# Mutational analysis of a minibinder against a YceI family protein

The target is a YceI family protein from Saprospirales bacterium.

Target sequence: MIGSFALQSQNIYYSREARISFYSKAPLEDIEAHNNRGSSVIDFDNCRIESSVLIRGFMFEKSLMQEHFNENYMESHKYPRATFKGTFVNCEEITIDSDGTYPFTVEGELEMREITGDVIAEGEIVVENGQISGKAEFTVKVTDYNIRIPALVSDNIARAIDVRIEANYQKLDR

Starting binder sequence: QSSSSSSLNAELKSLLKKFLRAAQRSFNNGEEASESYGGISLEEFKSALDALDDDDEALKRYARTTLRFIERKLQ

This is the structural model for those sequences.
């Protein structure tokens, strides 16, 4: 929802099909999941971003791994969403009126499993012919969110997860 | 006996882990669901899980999820 953004903001952009991927490299098996139903809103006037994704929307190649992800690691029936709220550190350097590629840093909080953790994300906003797209990367430590991995499988799942986000944004006409 | 109980739990966990590792390898190779893994039958696995008197909830949750997954695939 866009309830936390200022009503008079003129440059609000949103996506409902943000693509979120995460990667875990392990000696025995690389693990990869994708979710194409992320929500993301950027308020360029107030330098804020909010994003949300349903955990059950993550798709894995191996269905047993997807089952464990939902049932054991995330408990997605109890904690259905991951949500992020952040602020662009260098917002004044992003000029959405001019074509270009604008690197950014976002500092914010990621909430998963009702636990909030600090995140620093790096990425780029691309403006091309008035169209705005973005990509970002950050790392999540599974222990920060009380995600319990049994010793039997701990060598197969890295404790740090690389997250990548890509989104095409549309301007909110208000 | 506390010593006997701890030894039984260790044996039960070893059996569960052997089954679980073999099942994981089988599904990673794209194989269809089986009624045994690592030389351990599905019934032996269920009995060991039911008998385990241990606070290792992560192992038990992992085992239950794998069991449900296999049972659904066998239906």
């Amino acid at each position: 929802m866009i309830g936390s953004f200022a009503l008079q903001s003129q440059n609000i952009y949103y996506s409902r099909e943000a693509r979120i991927s995460f990667y875990s490299k392990a000696p025995l098996e690389d693990i990869e999941a994708h979710n194409n139903r992320g929500s993301s809103v950027i308020d360029f006037d107030n330098c804020r971003i909010e994003s949300s994704v349903l955990i059950r929307g993550f798709m894995f190649e191996k269905s047993l791994m997807q089952e464990h992800f939902n049932e054991n690691y995330m408990e997605s029936h109890k904690y259905p969403r991951a949500t992020f709220k952040g602020t662009f550190v260098n917002c004044e350097e992003i000029t959405i009126d001019s074509d270009g590629t604008y690197p950014f840093t976002v500092e914010g909080e990621l909430e998963m499993r009702e636990i909030t953790g600090d995140v620093i994300a790096e990425g780029e906003i691309v403006v091309e012919n008035g169209q705005i797209s973005g990509k970002a990367e950050f790392t999540v430590k599974v222990t920060d969110y009380n995600i319990r991995i049994p010793a039997l499988v701990s060598d197969n799942i890295a404790r740090a997860i690389d997250v990548r986000i890509e989104a095409n944004y549309q301007k909110l006409d208000r | 006996q506390s010593s006997s109980s701890s030894s039984l739990n260790a044996e039960l966990k070893s059996l569960l882990k052997k089954f679980l590792r073999a099942a994981q390898r089988s599904f990673n190779n794209g194989e269809e669901a089986s009624e045994s893994y690592g030389g351990i039958s599905l019934e032996e696995f269920k009995s060991a899980l039911d008998a385990l008197d241990d606070d290792d909830e992560a192992l038990k949750r992992y085992a239950r999820t794998t069991l449900r997954f296999i049972e659904r695939k066998l239906q």

All structures and outcomes described here are computed predictions, and none has been measured in an experiment.

## Contacts around target Leu152 and His68

Round 1 makes Leu20Met + Thr66Leu in the binder. Leu20, in helix 1, packs against target Leu152, and Thr66, in helix 3, hydrogen-bonds to target His68. Predicted binding is reduced, so the starting design remains the parent, the best design so far. Met20 finds no stable partner, and Leu66 trades the hydrogen bond for packing on target Leu64. Either loss could be responsible.

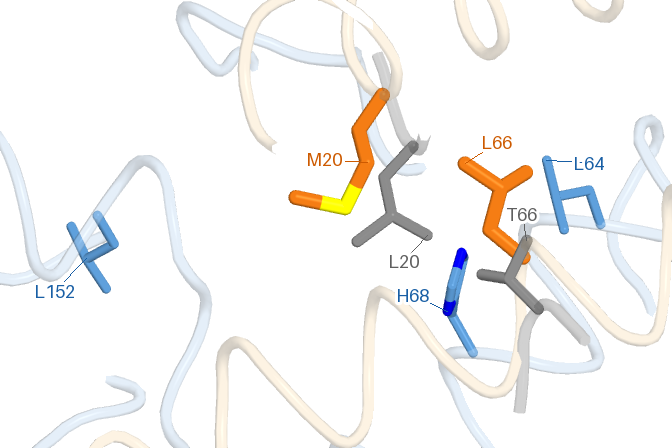
Thr66Leu + Leu20Met near target Leu64, His68 and Leu152, with old side chains in gray, new ones in orange and target residues in blue. Each close-up shows one of several predicted models, with close polar atoms joined by dashes; a bond that most other predictions lack is treated as absent in the text.

Round 2 combines Leu20Met + Tyr62Gln, altering both the Leu152 contact and a helix 3 ring that lies against target His68, Pro150, Leu152 and Val153. The variant is predicted to bind worse and is dropped. Met20 touches target Ala151, while Gln62 meets His68 and Asn72 and hydrogen-bonds to the Ala151 backbone. Reduced coverage of the nonpolar loop is a plausible cause, though the mutations cannot be separated.

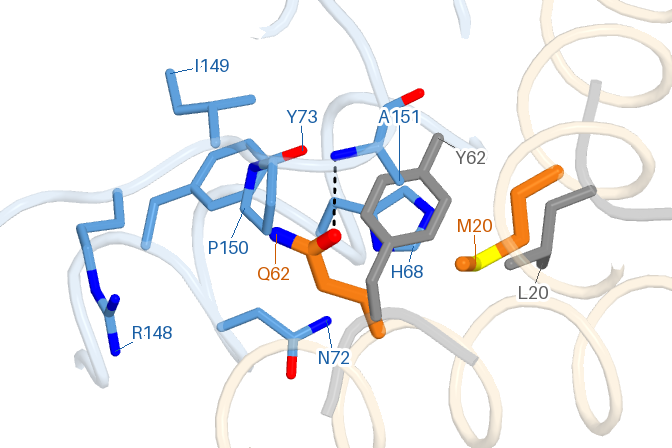
Tyr62Gln + Leu20Met with target His68, Asn72 and the loop from Arg148 to Ala151.

Round 3 tests Arg21Tyr, at another helix 1 residue resting on target Leu152. Predicted binding is essentially unchanged, and the parent stays. Tyr21 makes no lasting contact, suggesting that the arginine's packing contributes little.

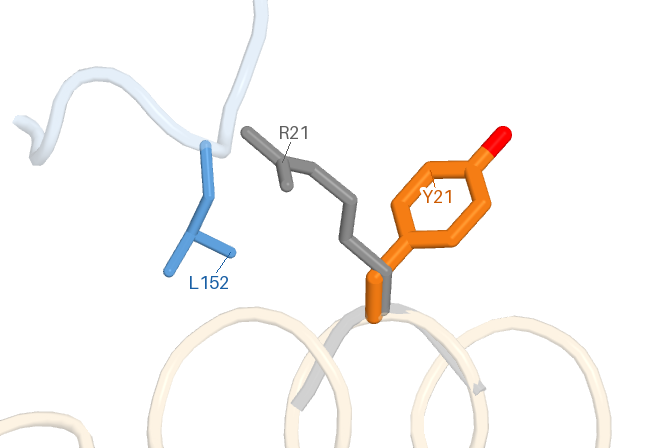
Arg21Tyr beside target Leu152.

## Target Glu29 and the helix around Leu64

Round 4 introduces Gln24Lys + Arg72Lys. Binder Gln24, in helix 1, only grazes target Glu29, while Arg72, in helix 3, forms a salt bridge with target Glu67. Predicted binding is improved, and this variant becomes the parent. Lys24 forms a salt bridge with Glu29 and packs on target Val153, and Lys72 keeps the bridge to Glu67. Binder Arg61 also gains a hydrogen bond to target Asn72, as binder Thr65 loses one. The new charge pair is the likeliest explanation, but neither mutation is tested alone.

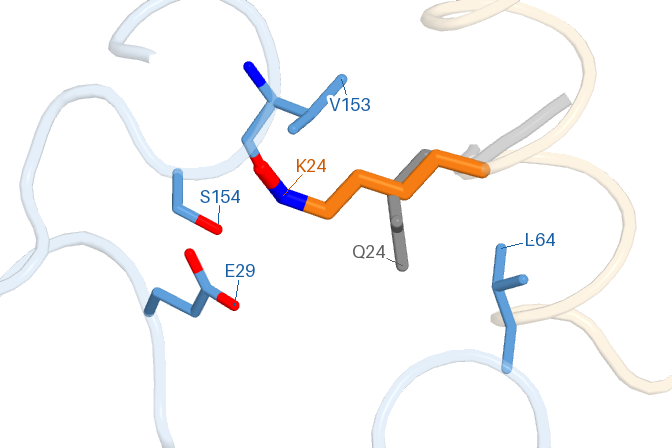
Gln24Lys with target Glu29, Leu64, Val153 and Ser154.

Round 5 applies Asn28Asp + Tyr62Leu. Binder Asn28, in helix 1, touches target Lys62, and binder Tyr62 contacts target His68, Pro150 and Val153. The pair scores below the parent and is discarded. Asp28 still touches Lys62, whereas Leu62 contacts His68, Asn72 and Pro150 but misses Val153. A leucine may be too small to span this site.

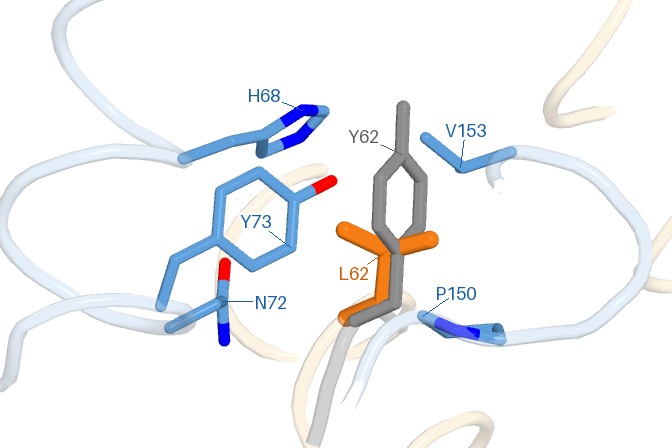
Tyr62Leu among target His68, Asn72, Tyr73, Pro150 and Val153.

In round 6, Phe69Val replaces a helix 3 ring that covers target Ser63, Leu64 and Glu67. The modelled interface deteriorates sharply, and Phe69 stays. Valine loses Ser63, and a new salt bridge from binder Arg68 to target Glu71 does not compensate. The short, branched side chain probably leaves this surface underfilled.

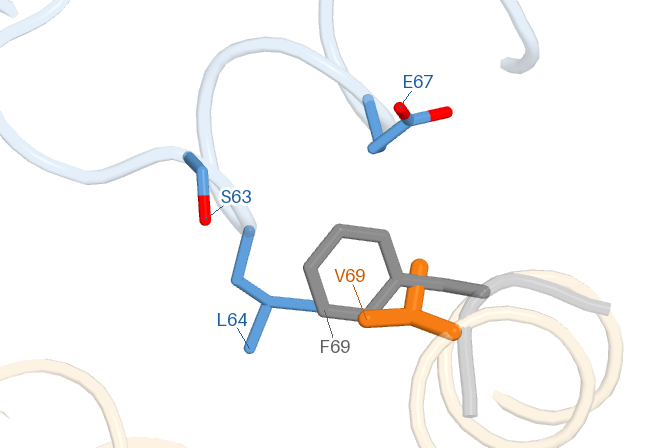
Phe69Val facing target Ser63, Leu64 and Glu67.

Round 7 takes Asn28Asp alone, at the residue touching target Lys62. The variant is predicted to bind better and becomes the parent. Asp28 now forms a salt bridge with Lys62, and binder Lys24 gains packing on target Leu64. The attraction apparently outweighs repulsion from nearby target Glu29. This result also points to Tyr62Leu as the liability in round 5.

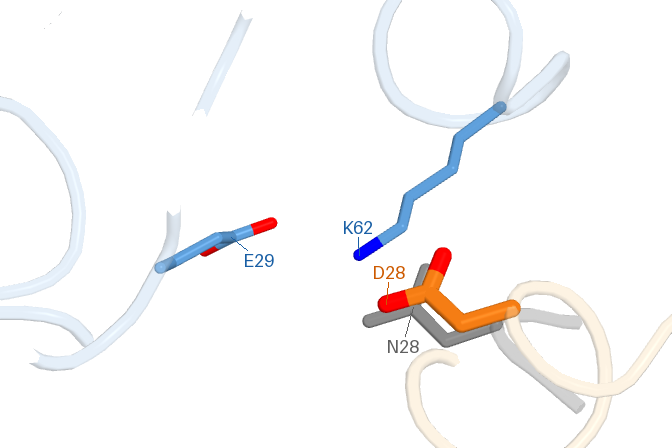
Asn28Asp near target Glu29 and Lys62.

Round 8 examines Lys24Tyr, replacing the lysine that pairs with target Glu29 and packs on Leu64. Predicted binding is greatly reduced, so the lysine is kept. Tyr24 hydrogen-bonds to Glu29 and packs against it and target Met65, while binder Asp28 loses its packing on Lys62. A neutral hydroxyl seems a poor substitute for a positive charge here.

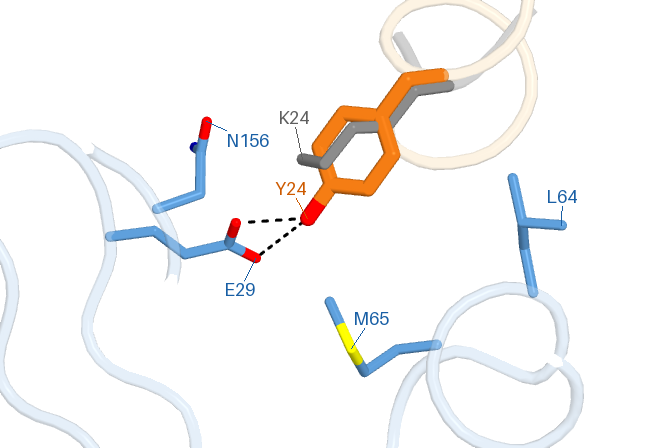
Lys24Tyr with target Glu29, Leu64, Met65 and Asn156.

Round 9 puts Phe69Met at the ring covering target Ser63, Leu64 and Glu67. It scores far below the parent and is rejected. Methionine touches the same residues, so the contacts alone do not explain the drop. A flexible chain may fit this surface less well than a flat, rigid ring.

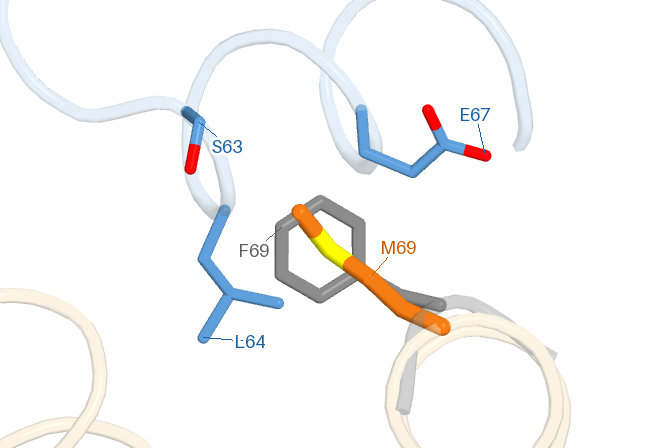
Phe69Met against target Ser63, Leu64 and Glu67.

## The Leu152 loop and the Glu29 strand

Round 10 reverses a charge in helix 1 with Lys17Glu, where the lysine packs on target Leu152. The modelled interface improves, and the mutation joins the parent. Glu17 makes the same contact and no new one, leaving the gain unexplained by the contacts.

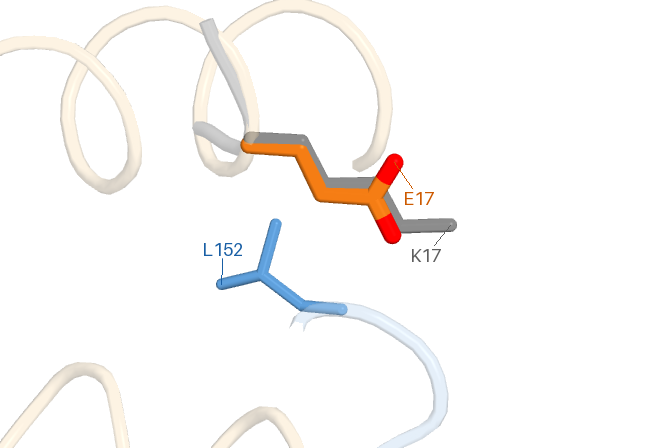
Lys17Glu next to target Leu152.

In round 11, Lys24His alters the side chain that reaches target Glu29 and Leu64. It is predicted to impair binding severely and is not retained. His24 merely brushes target Leu64 and Asn156, with no salt bridge, and binder Arg61 and Thr65 lose contacts with target Asn72. Shorter and mostly neutral, histidine probably lacks both the reach and the charge for Glu29.

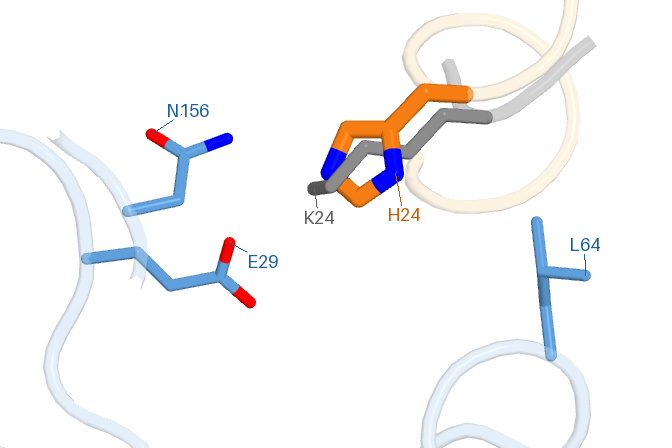
Lys24His with target Glu29, Leu64 and Asn156.

Round 12 makes Tyr62Glu at the ring contacting target His68, Pro150, Leu152 and Val153. The variant is predicted to bind much worse and is dropped. It cannot be placed reliably on the target, so its contacts are unknown. Removing the ring and putting a charge against a largely nonpolar patch are both likely costs.

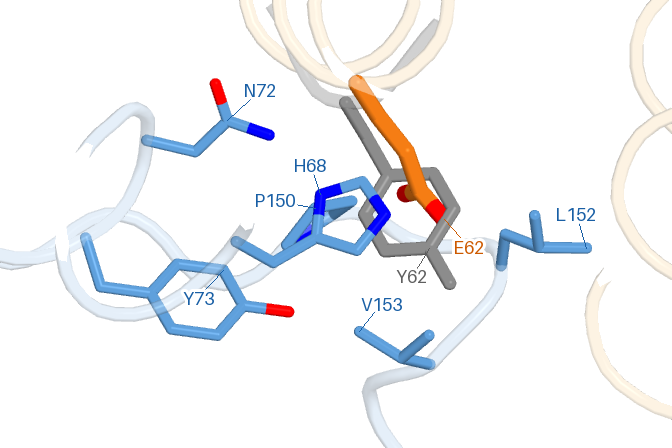
Tyr62Glu with target His68, Asn72, Tyr73, Pro150, Leu152 and Val153.

## Polar and aromatic contacts around target Leu64

Round 13 tests Thr66Val, exchanging the hydroxyl that hydrogen-bonds to target His68 for a methyl group. Predicted binding is reduced, and the parent stands. Val66 makes only glancing contact with His68 and Leu64, and binder Lys24, Arg61 and Thr65 also lose contacts. Because valine and threonine are similar in shape, the missing hydrogen bond is the probable cause, consistent with round 1.

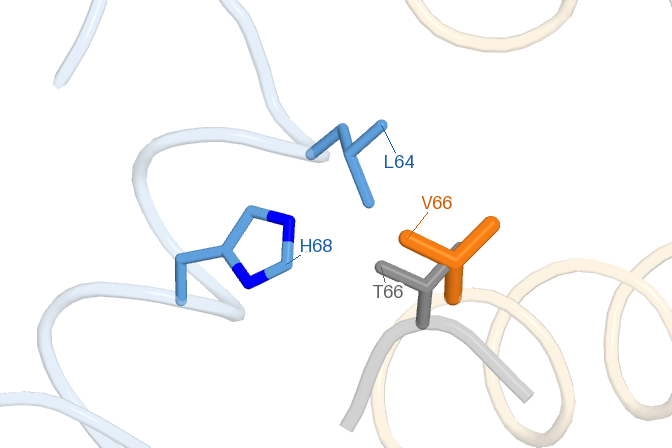
Thr66Val near target Leu64 and His68.

Round 14 tries Lys24Arg at the residue that pairs with target Glu29 and lies against Leu64. The variant scores below the parent and is set aside. Arginine preserves both interactions, so the contacts give no clear reason. Its charge may explain why it fares better than tyrosine or histidine, while its bulkier tip may fit less well than lysine's.

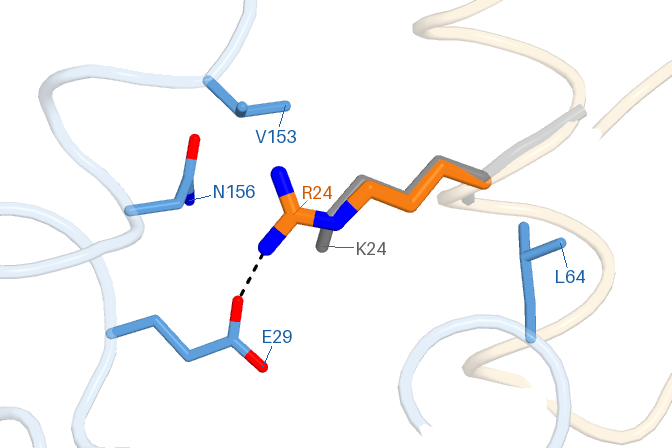
Lys24Arg with target Glu29, Leu64, Val153 and Asn156.

In round 15, Asp28Phe replaces the acid that pairs with target Lys62 close to Glu29. The modelled interface deteriorates markedly, and Asp28 stays. Phe28 packs on target Glu29, Lys62, Leu64 and Met65 and makes a backbone hydrogen bond to Lys62, but the salt bridge is gone. Complementary charge appears to matter more here than extra packing, and the ring may crowd its charged neighbors.

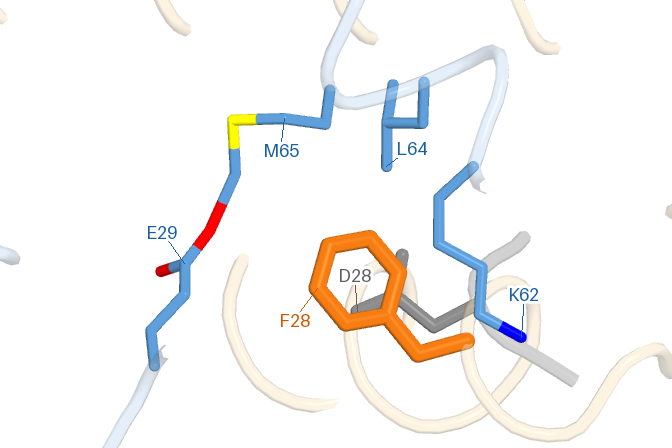
Asp28Phe among target Glu29, Lys62, Leu64 and Met65.

Round 16 makes Phe69Leu at the contact with target Ser63, Leu64 and Glu67. It is predicted to impair binding, though less than valine or methionine, and is rejected. Leu69 keeps Leu64 and Glu67 but loses Ser63. Being bulkier than valine and less flexible than methionine, leucine may imitate the ring more closely.

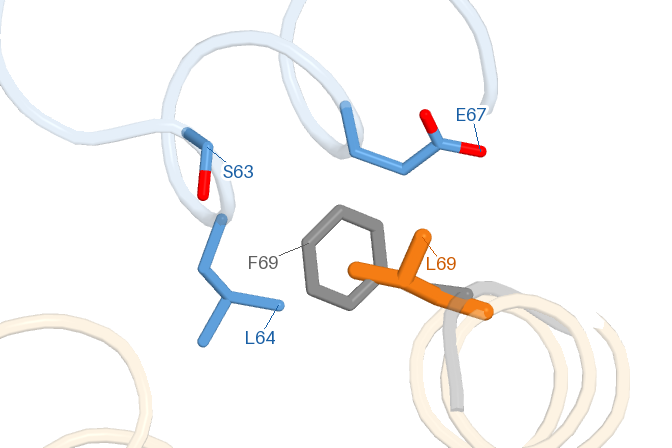
Phe69Leu facing target Ser63, Leu64 and Glu67.

Round 17 combines Tyr62Arg + Phe69Ile, replacing the ring on target His68 and the Pro150 loop along with the ring on Ser63, Leu64 and Glu67. Predicted binding is greatly reduced, and neither mutation is kept. No dependable binding arrangement emerges. The effects cannot be separated, but earlier rounds suggest that losing either ring is costly.

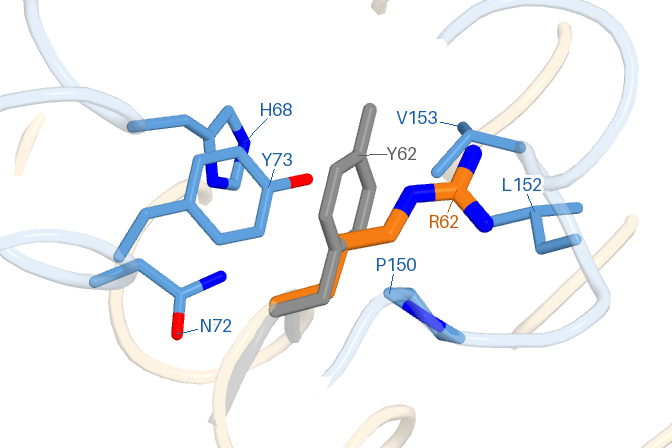
Tyr62Arg, with the variant overlaid on the parent's pose, near target His68, Asn72, Pro150, Leu152 and Val153.

Round 18 applies Glu17Ile + Phe69His, at the residues touching target Leu152 and the Ser63, Leu64 and Glu67 surface, respectively. The pair scores far below the parent and is discarded. Both keep their packing partners, and His69 adds a hydrogen bond to Glu67. Elsewhere, binder Thr65 and Arg68 gain polar contacts, while Arg21, Lys24 and Arg61 lose interactions. A smaller, polar ring may suit Leu64 poorly, but the loss of Glu17 could also contribute.

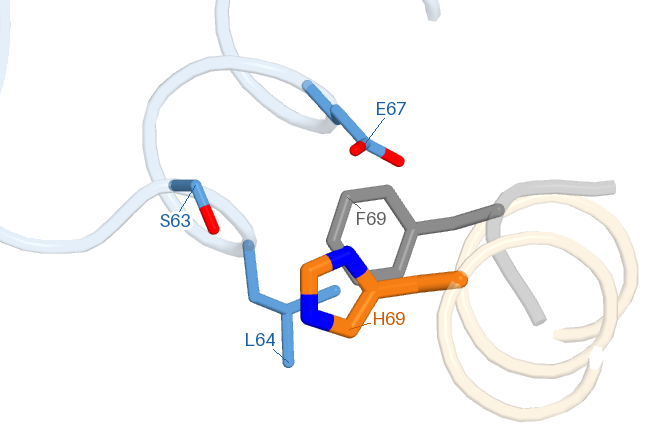
Phe69His against target Ser63, Leu64 and Glu67.

## The final interface

The best design is the round 10 variant, which carries Lys17Glu + Gln24Lys + Asn28Asp + Arg72Lys. It is predicted to bind far better than the starting design, and its interface is modelled with confidence.

Final binder sequence: QSSSSSSLNAELKSLLEKFLRAAKRSFDNGEEASESYGGISLEEFKSALDALDDDDEALKRYARTTLRFIEKKLQ

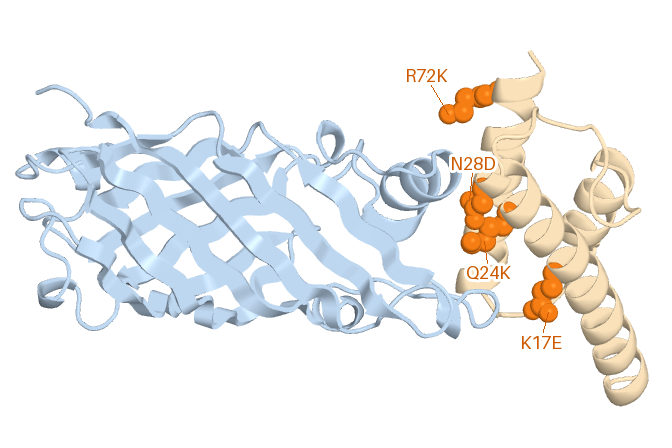
The final complex, with the target in pale blue, the binder in pale orange and the side chains that differ from the start as orange spheres.

The predictions favor an aromatic core on binder helix 3. Tyr62 spans target His68 and the nonpolar loop residues Pro150, Leu152 and Val153, while Phe69 covers target Ser63, Leu64 and Glu67. Between them, position 66 prefers a small hydrogen-bonding side chain, threonine, for target His68.

Around this core, the predictions favor complementary charges: lysine at binder position 24 for target Glu29, and aspartate at 28 for target Lys62. Glutamate is preferred to lysine at 17 for unclear reasons, and position 21 tolerates tyrosine. Binder Arg61 and Lys72 pair with target Glu75 and Glu67, and binder Leu20, Phe27 and Thr65 add packing, although their individual contributions are untested.

The modelled results argue against replacing either core ring with an aliphatic or charged side chain, removing the hydroxyl at 66, or placing rings at 24 or 28. At these positions, matching the target's shape and charge appears to count for more than touching additional residues.